User: The target is a bacterial Crp/Fnr family transcriptional regulator: MGSTATNSSSDSHQPLSVPDILDTLQRGELWMINARRKNGLILRKPYHVDFAGPGAIIGGLFDKEVVDIIPVGSLSLLRPGQSSERQKAYLIRRQWVKLLKQITDKPIPEQRAQVILNQFENWFDLETAAQLSDETFALLIGVLPQTVRRVRNRVNRSEI
The starting design is a 64-residue minibinder: MTLEEFLKYVKENGFDEIQESPQEDGTLIIYAERDNPIELIEAKYDPKTGELVILDIIKFPIIN

Co-folded model of the target and the binder:
């Protein structure tokens, strides 16, 4: 009985780290965000920030310029298999972009902050939204971090 | 349902973007999208039988 059979390199089963995932994206590799889990990925690029929610494609030609990533929730990545799976995931990615655009089109910065905070709570949950920094939300919606902080610290919320 | 019924439904309901993905088995995956509210429908059409089946509907919340 060989010890090599029992020492199976269990250390190689570690989940991919954020830097490892970033490296795969910069190499042009493709992933899908697991559609069955409340998770997502914020992708920072030199001049804008993208968001990919459940079911969305990430990587490929569109994400090679990514410079940083921020997981949302317990990130779960799958490899796309068939071309139709990639096409669906691409369309879902576009839907998440359109949803974020509806928020960023609101002209009042505090309104944008209130909406994104409520929407992340609804999309993922209260705990996941609370763990993201003011700076992260500010990047997503093009506001100052203090705008996000003011909305989070408010005793009550008002509609505009 | 038939392809004609599906296409009538999606056009009447504002799904302005329709894309097709031919499959190796001869079936056609059809994606229909709209923006207001944001929704994606995935359907599979089999030209051999003339039948269309809805595979998935992905709805997004309405932003107030």
């Amino acid at each position: 009985m060989g010890s090599t059979a029992t020492n199976s390199s269990s250390d190689s089963h570690q989940p991919l780290s954020v830097p490892d995932i970033l490296d795969t994206l910069q190499r042009g590799e493709l992933w899908m965000i697991n559609a069955r889990r409340k998770n997502g990925l914020i992708l920072r690029k030199p001049y804008h920030v993208d968001f990919a929610g459940p079911g969305a494609i990430i990587g490929g030609l569109f994400d090679k310029e990514v410079v940083d990533i921020i997981p949302v929730g317990s990130l779960s990545l799958l490899r796309p298999g068939q071309s139709s799976e990639r096409q669906k995931a691409y369309l879902i990615r576009r839907q998440w972009v359109k949803l974020l655009k509806q928020i960023t089109d609101k002209p009042i910065p505090e309104q944008r902050a209130q909406v994104i905070l409520n929407q992340f709570e609804n999309w993922f949950d209260l705990e996941t939204a609370a763990q993201l920094s003011d700076e992260t939300f500010a990047l997503l919606i093009g506001v100052l971090p203090q705008t996000v902080r003011r909305v989070r610290n408010r005793v009550n919320r008002s509609e505009i | 349902m038939t392809l004609e019924e599906f296409l009538k439904y999606v056009k009447e309901n504002g799904f302005d973007e329709i894309q097709e993905s031919p499959q190796e088995d001869g079936t056609l995956i059809i994606y229909a999208e709209r923006d207001n509210p944001i929704e994606l429908i995935e359907a599979k059409y089999d030209p051999k039988t003339g039948e269309l089946v809805i595979l998935d509907i992905i709805k997004f919340p309405i932003i107030n």
How does it sit?

Advisor: Its strands and loops lie against a mostly helical surface. Binder positions run to 64, so higher numbers are the target's. Y31, L40 and I58 cover the area around L91 and I92, while I38, F60 and I63 gather around L99. Acidic side chains pair with K88, R94 and K98. All structures and binding effects here are computed, not measured.

User: E17 forms salt bridges with R94 and K98, and L40 touches L91. Is the E17V+L40Y variant a stronger binder than the start?

Advisor: No, it is predicted to be far weaker. No reliable pose emerges, so contacts cannot show which swap is responsible.

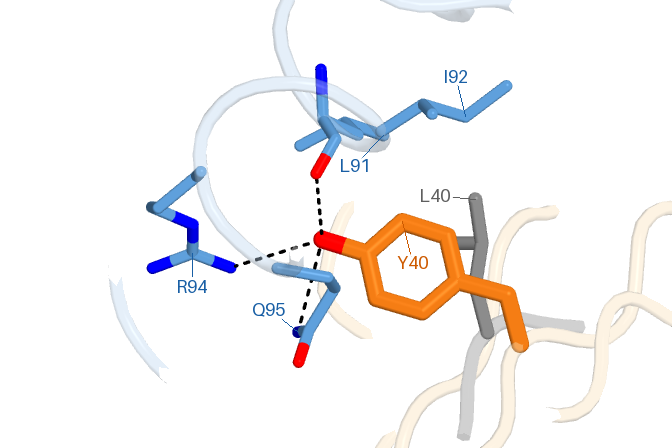
L40Y near target L91, I92, R94 and Q95, with the old side chain gray, the new one orange and target residues blue. In every panel, a dashed line is a polar contact in that particular model; the text goes by what most predictions agree on, which may be fewer bonds.

User: The backbone of N64 hydrogen-bonds to K106. Tell me if N64E compromises binding.

Advisor: No, predicted binding is intact. The bond persists, probably because it needs no particular side chain. The start remains the running best.

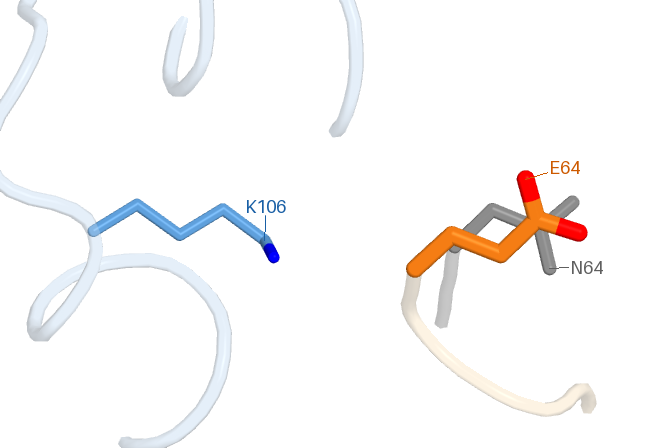
N64E beside target K106.

User: I38 nestles among Q95, K98, L99 and Q102, and E42 pairs with K88. Explain briefly how I38T+E42I changes binding.

Advisor: It sharply erodes predicted binding, leaving no dependable pose. Losing nonpolar bulk, a charge pair, or both may be the cause.

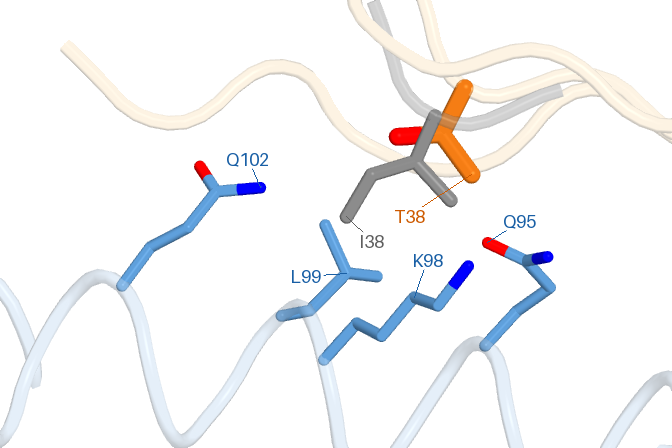
I38T among target Q95, K98, L99 and Q102.

User: Q23 grazes S84, while E33 touches L91 and pairs with R94. Is Q23E+E33F stronger than the running best?

Advisor: No, it is modelled as roughly equivalent. E23 hydrogen-bonds to S84 and F33 rests against R94 and Q95, perhaps offsetting the lost salt bridge.

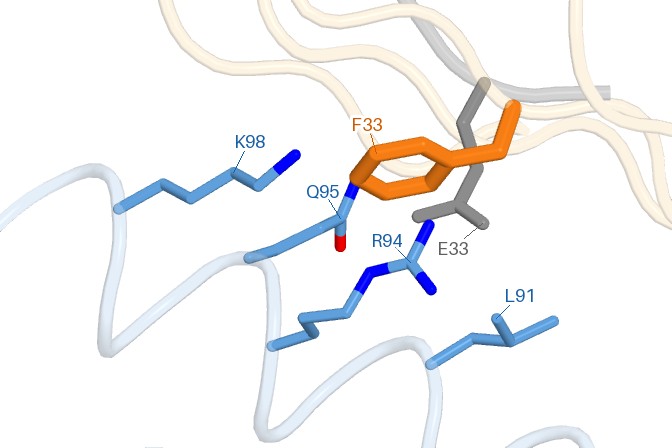
E33F with target L91, R94, Q95 and K98.

User: D35 pairs with K98, and D56 with K88. Tell me if D35Y+D56W compromises binding.

Advisor: Yes, predicted binding is severely compromised, and the binder's placement becomes uncertain. Aromatic rings cannot replace those salt bridges and may also crowd the interface.

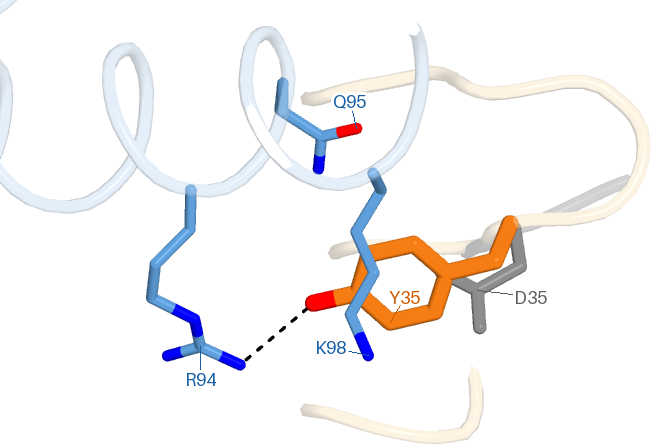
D35Y near target R94, Q95 and K98.

User: E33Q+E42R replaces the acids paired with R94 and K88. How does it change binding?

Advisor: It erodes computed binding. Q33 keeps L91 but loses the salt bridge. R42 bonds with S84 and E85, yet sits near the positive K88, which plausibly repels it.

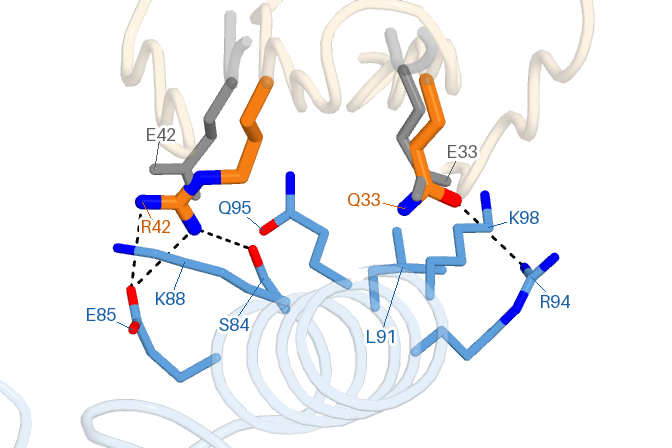
E33Q+E42R with target S84, E85, K88, L91, R94, Q95 and K98.

User: Y31 lies against Q87, K88 and L91 and hydrogen-bonds to the S84 backbone. Is Y31E stronger than the running best?

Advisor: No, far weaker in the prediction. E31 retains only L91, and although E33 gains a salt bridge to K98, the ring's broad coverage seems hard to replace.

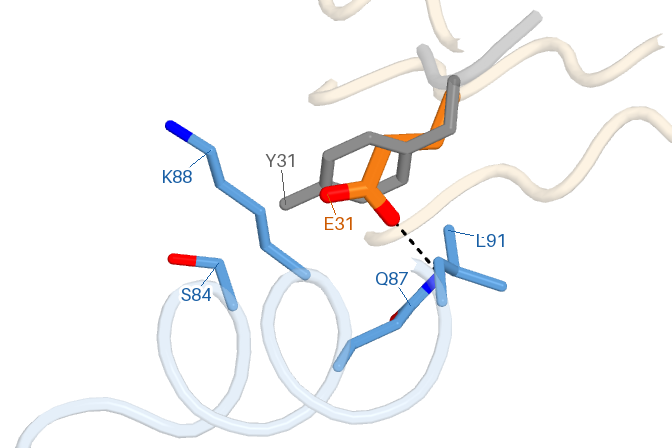
Y31E with target S84, Q87, K88 and L91.

User: L40 touches L91, and I63 sits among L99, I103, V115 and Q119. Tell me if L40V+I63R compromises binding.

Advisor: Yes, a large loss is predicted, with no trustworthy pose. Arginine probably suits that mostly nonpolar patch poorly, though the shorter valine may contribute.

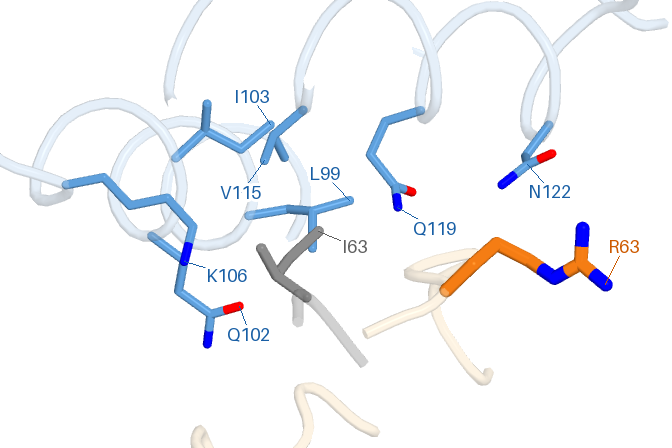
I63R, laid onto the earlier design's pose, with target L99, Q102, I103, K106, V115, Q119 and N122.

User: Returning to N64 and its backbone bond to K106, how does N64Y change binding?

Advisor: It leaves predicted binding about as is. The bond survives again, suggesting this terminal side chain matters little.

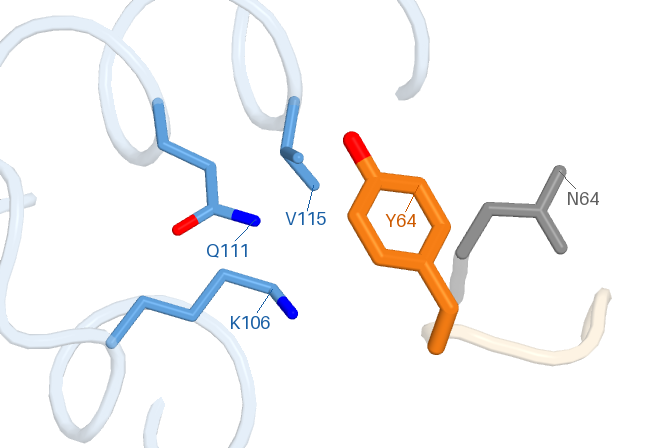
N64Y near target K106, Q111 and V115.

User: E17 pairs with R94 and K98, and F60 contacts Q95, W96 and L99. Is E17G+F60V stronger than the running best?

Advisor: No, it is computed to be weaker. G17 makes no lasting contact, and V60 keeps Q95 and L99 but misses W96. Either loss could account for it.

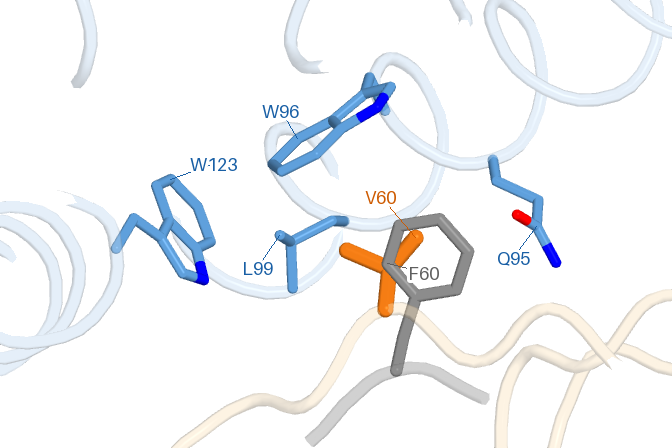
F60V with target Q95, W96, L99 and W123.

User: E39 just brushes Q95, and L40 rests on L91. Tell me if E39D+L40F compromises binding.

Advisor: Yes, modelled binding suffers. D39 still brushes Q95, while F40 reaches K88, L91 and I92, so the contacts don't explain the decline.

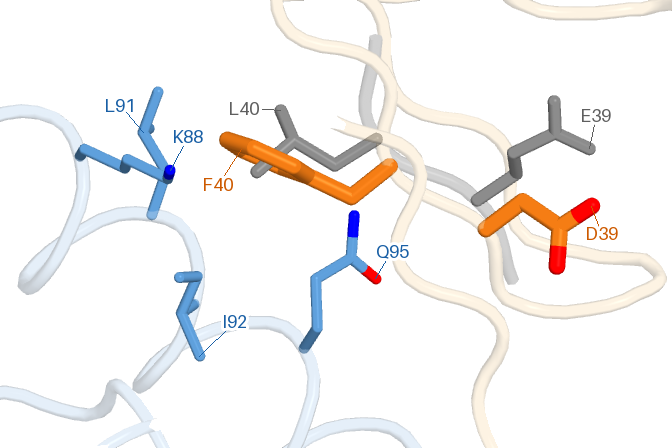
E39D+L40F with target K88, L91, I92 and Q95.

User: Y31F removes the hydroxyl from the tyrosine that bonds to the S84 backbone. How does it change binding?

Advisor: It boosts predicted binding and becomes the running best. F31 lies against S84, Q87, K88 and L91, and I29 now meets S84, though S21 loses its hydrogen bond to Q87. Taken with Y31E, this suggests the ring is what counts, while the hydroxyl may cost more to bury than its bond repays.

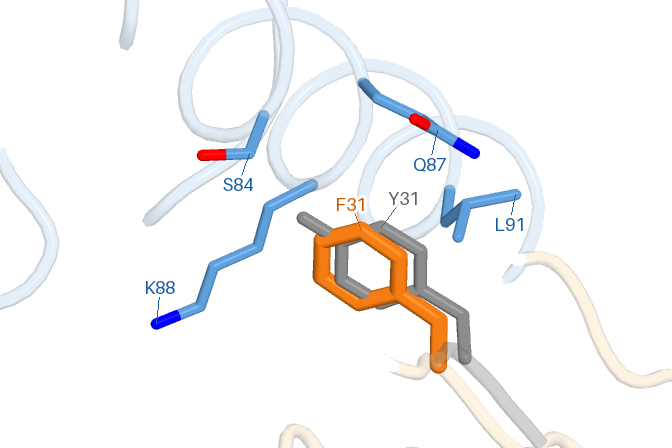
Y31F with target S84, Q87, K88 and L91.

User: In that design, E39 skims Q95, and N64 skims K106 and V115. Is E39G+N64E stronger than the running best?

Advisor: No, about equivalent by prediction, so neither swap is kept at this step. The backbones of G39 and E64 bond to Q95 and K106 respectively, but D35 and D56 lose packing against their lysines, possibly cancelling the gain.

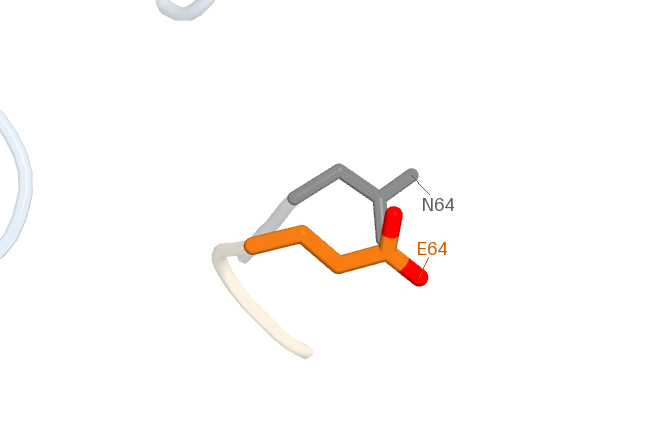
N64E, with no target residue close enough to draw.

User: S21 touches S84, while E33 touches L91 and pairs with R94. Tell me if S21A+E33L compromises binding.

Advisor: It doesn't; it strengthens predicted binding, and both swaps join Y31F. A21 still touches S84, L33 covers L91 and Q95, and the backbones of R34 and D35 gain bonds to Q95 and Q102. Leucine may suit the L91 surface better than an acid, though its effect isn't isolated.

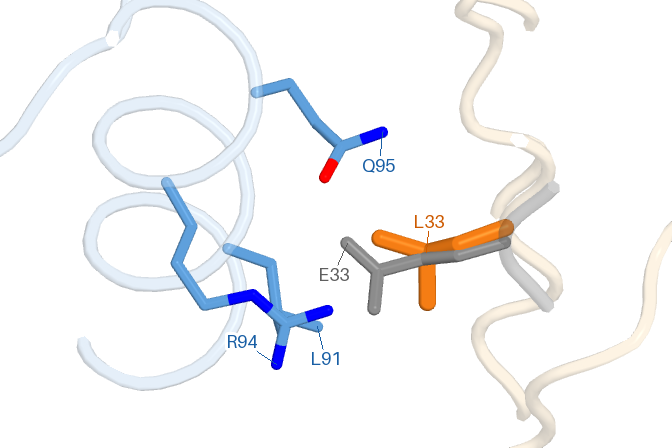
E33L with target L91, R94 and Q95.

User: Q19 hydrogen-bonds to Q87 and touches L91, and E39 grazes Q95. Explain briefly how Q19N+E39G changes binding.

Advisor: It boosts computed binding, and both swaps carry forward. N19 keeps L91 without the Q87 bond, the G39 backbone bonds to Q95, and L40 reaches I92. The strands may settle more snugly, but E39G brings no gain alongside N64E, so glycine alone can't take the credit.

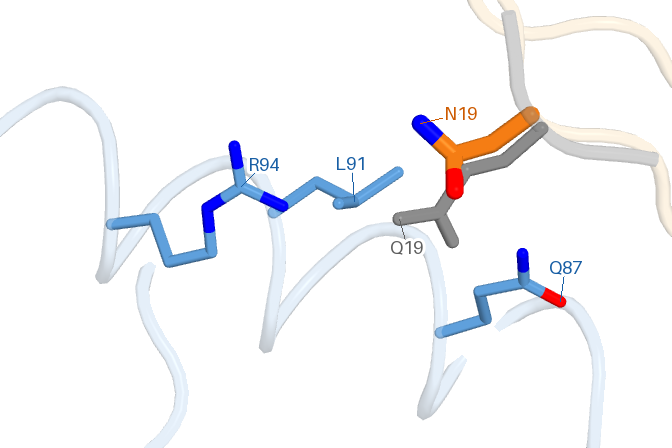
Q19N with target Q87, L91 and R94.

User: R34 bonds to Q95 through its backbone. Is R34H stronger than the running best?

Advisor: No, it is predicted to be weaker. H34 keeps that bond, while L40 loses I92 and I63 gains Q102. The effect may be indirect; the contacts leave it unclear.

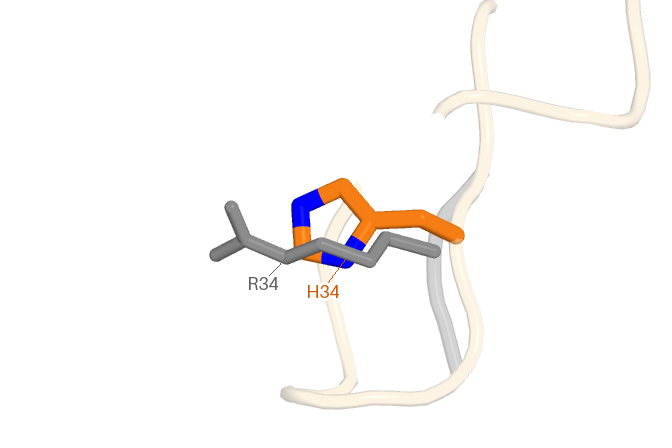
R34H, with no target residue near enough to show.

User: D35 pairs with K98 and bonds through its backbone to Q102, and I58 rests on I92. Tell me if D35V+I58T compromises binding.

Advisor: Yes, predicted binding falls steeply, and the binder shifts. V35 touches K98 and L99 without a salt bridge, T58 only grazes the target, and R34 loses its bond to Q95. Lost charge pairing and lost nonpolar contact could both matter.

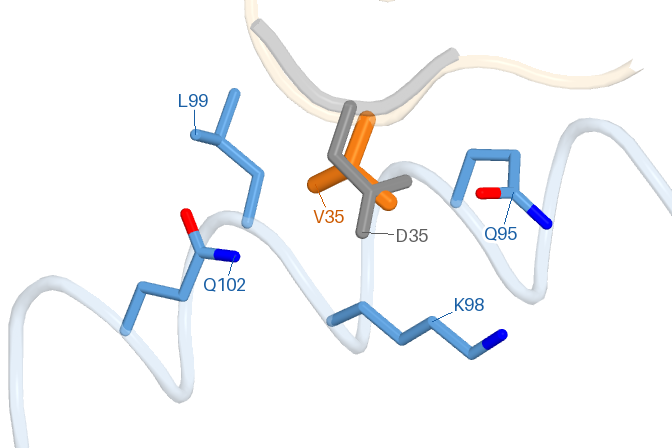
D35V, with the old binder laid onto the new pose, near target Q95, K98, L99 and Q102.

User: Which design is best overall?

Advisor: Q19N+S21A+Y31F+E33L+E39G, which is predicted to bind far better than the start and has a confidently modelled interface: MTLEEFLKYVKENGFDEINEAPQEDGTLIIFALRDNPIGLIEAKYDPKTGELVILDIIKFPIIN

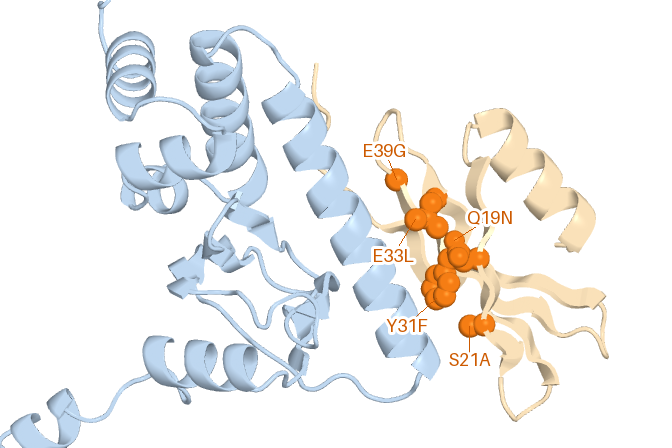
The final complex, with the target pale blue, the binder pale orange and side chains that differ from the start as orange spheres.

User: What does this target want from a binder?

Advisor: The predictions favor a nonpolar center edged with acids. Phenylalanine at binder position 31, over target Q87, K88 and L91, is the one gain traced to a single swap. L33, L40 and I58 extend the cover across L91 and I92, while I38, F60, P61 and I63 supply nonpolar bulk around W96, L99 and I103. At the edges, E17 pairs with R94, D35 with K98, and E42 and D56 with K88. Compact residues fit at 19, 21 and 39, and backbone bonds engage Q95 and Q102. Position 64 tolerates both replacements tried.

The predictions disfavor glutamate at 31 and histidine at 34. With less certainty, because the swaps come in pairs, they also argue against removing those edge acids, placing positive charge at 42 or 63, shrinking I38, I58 or F60, and replacing L40 with valine or an aromatic ring.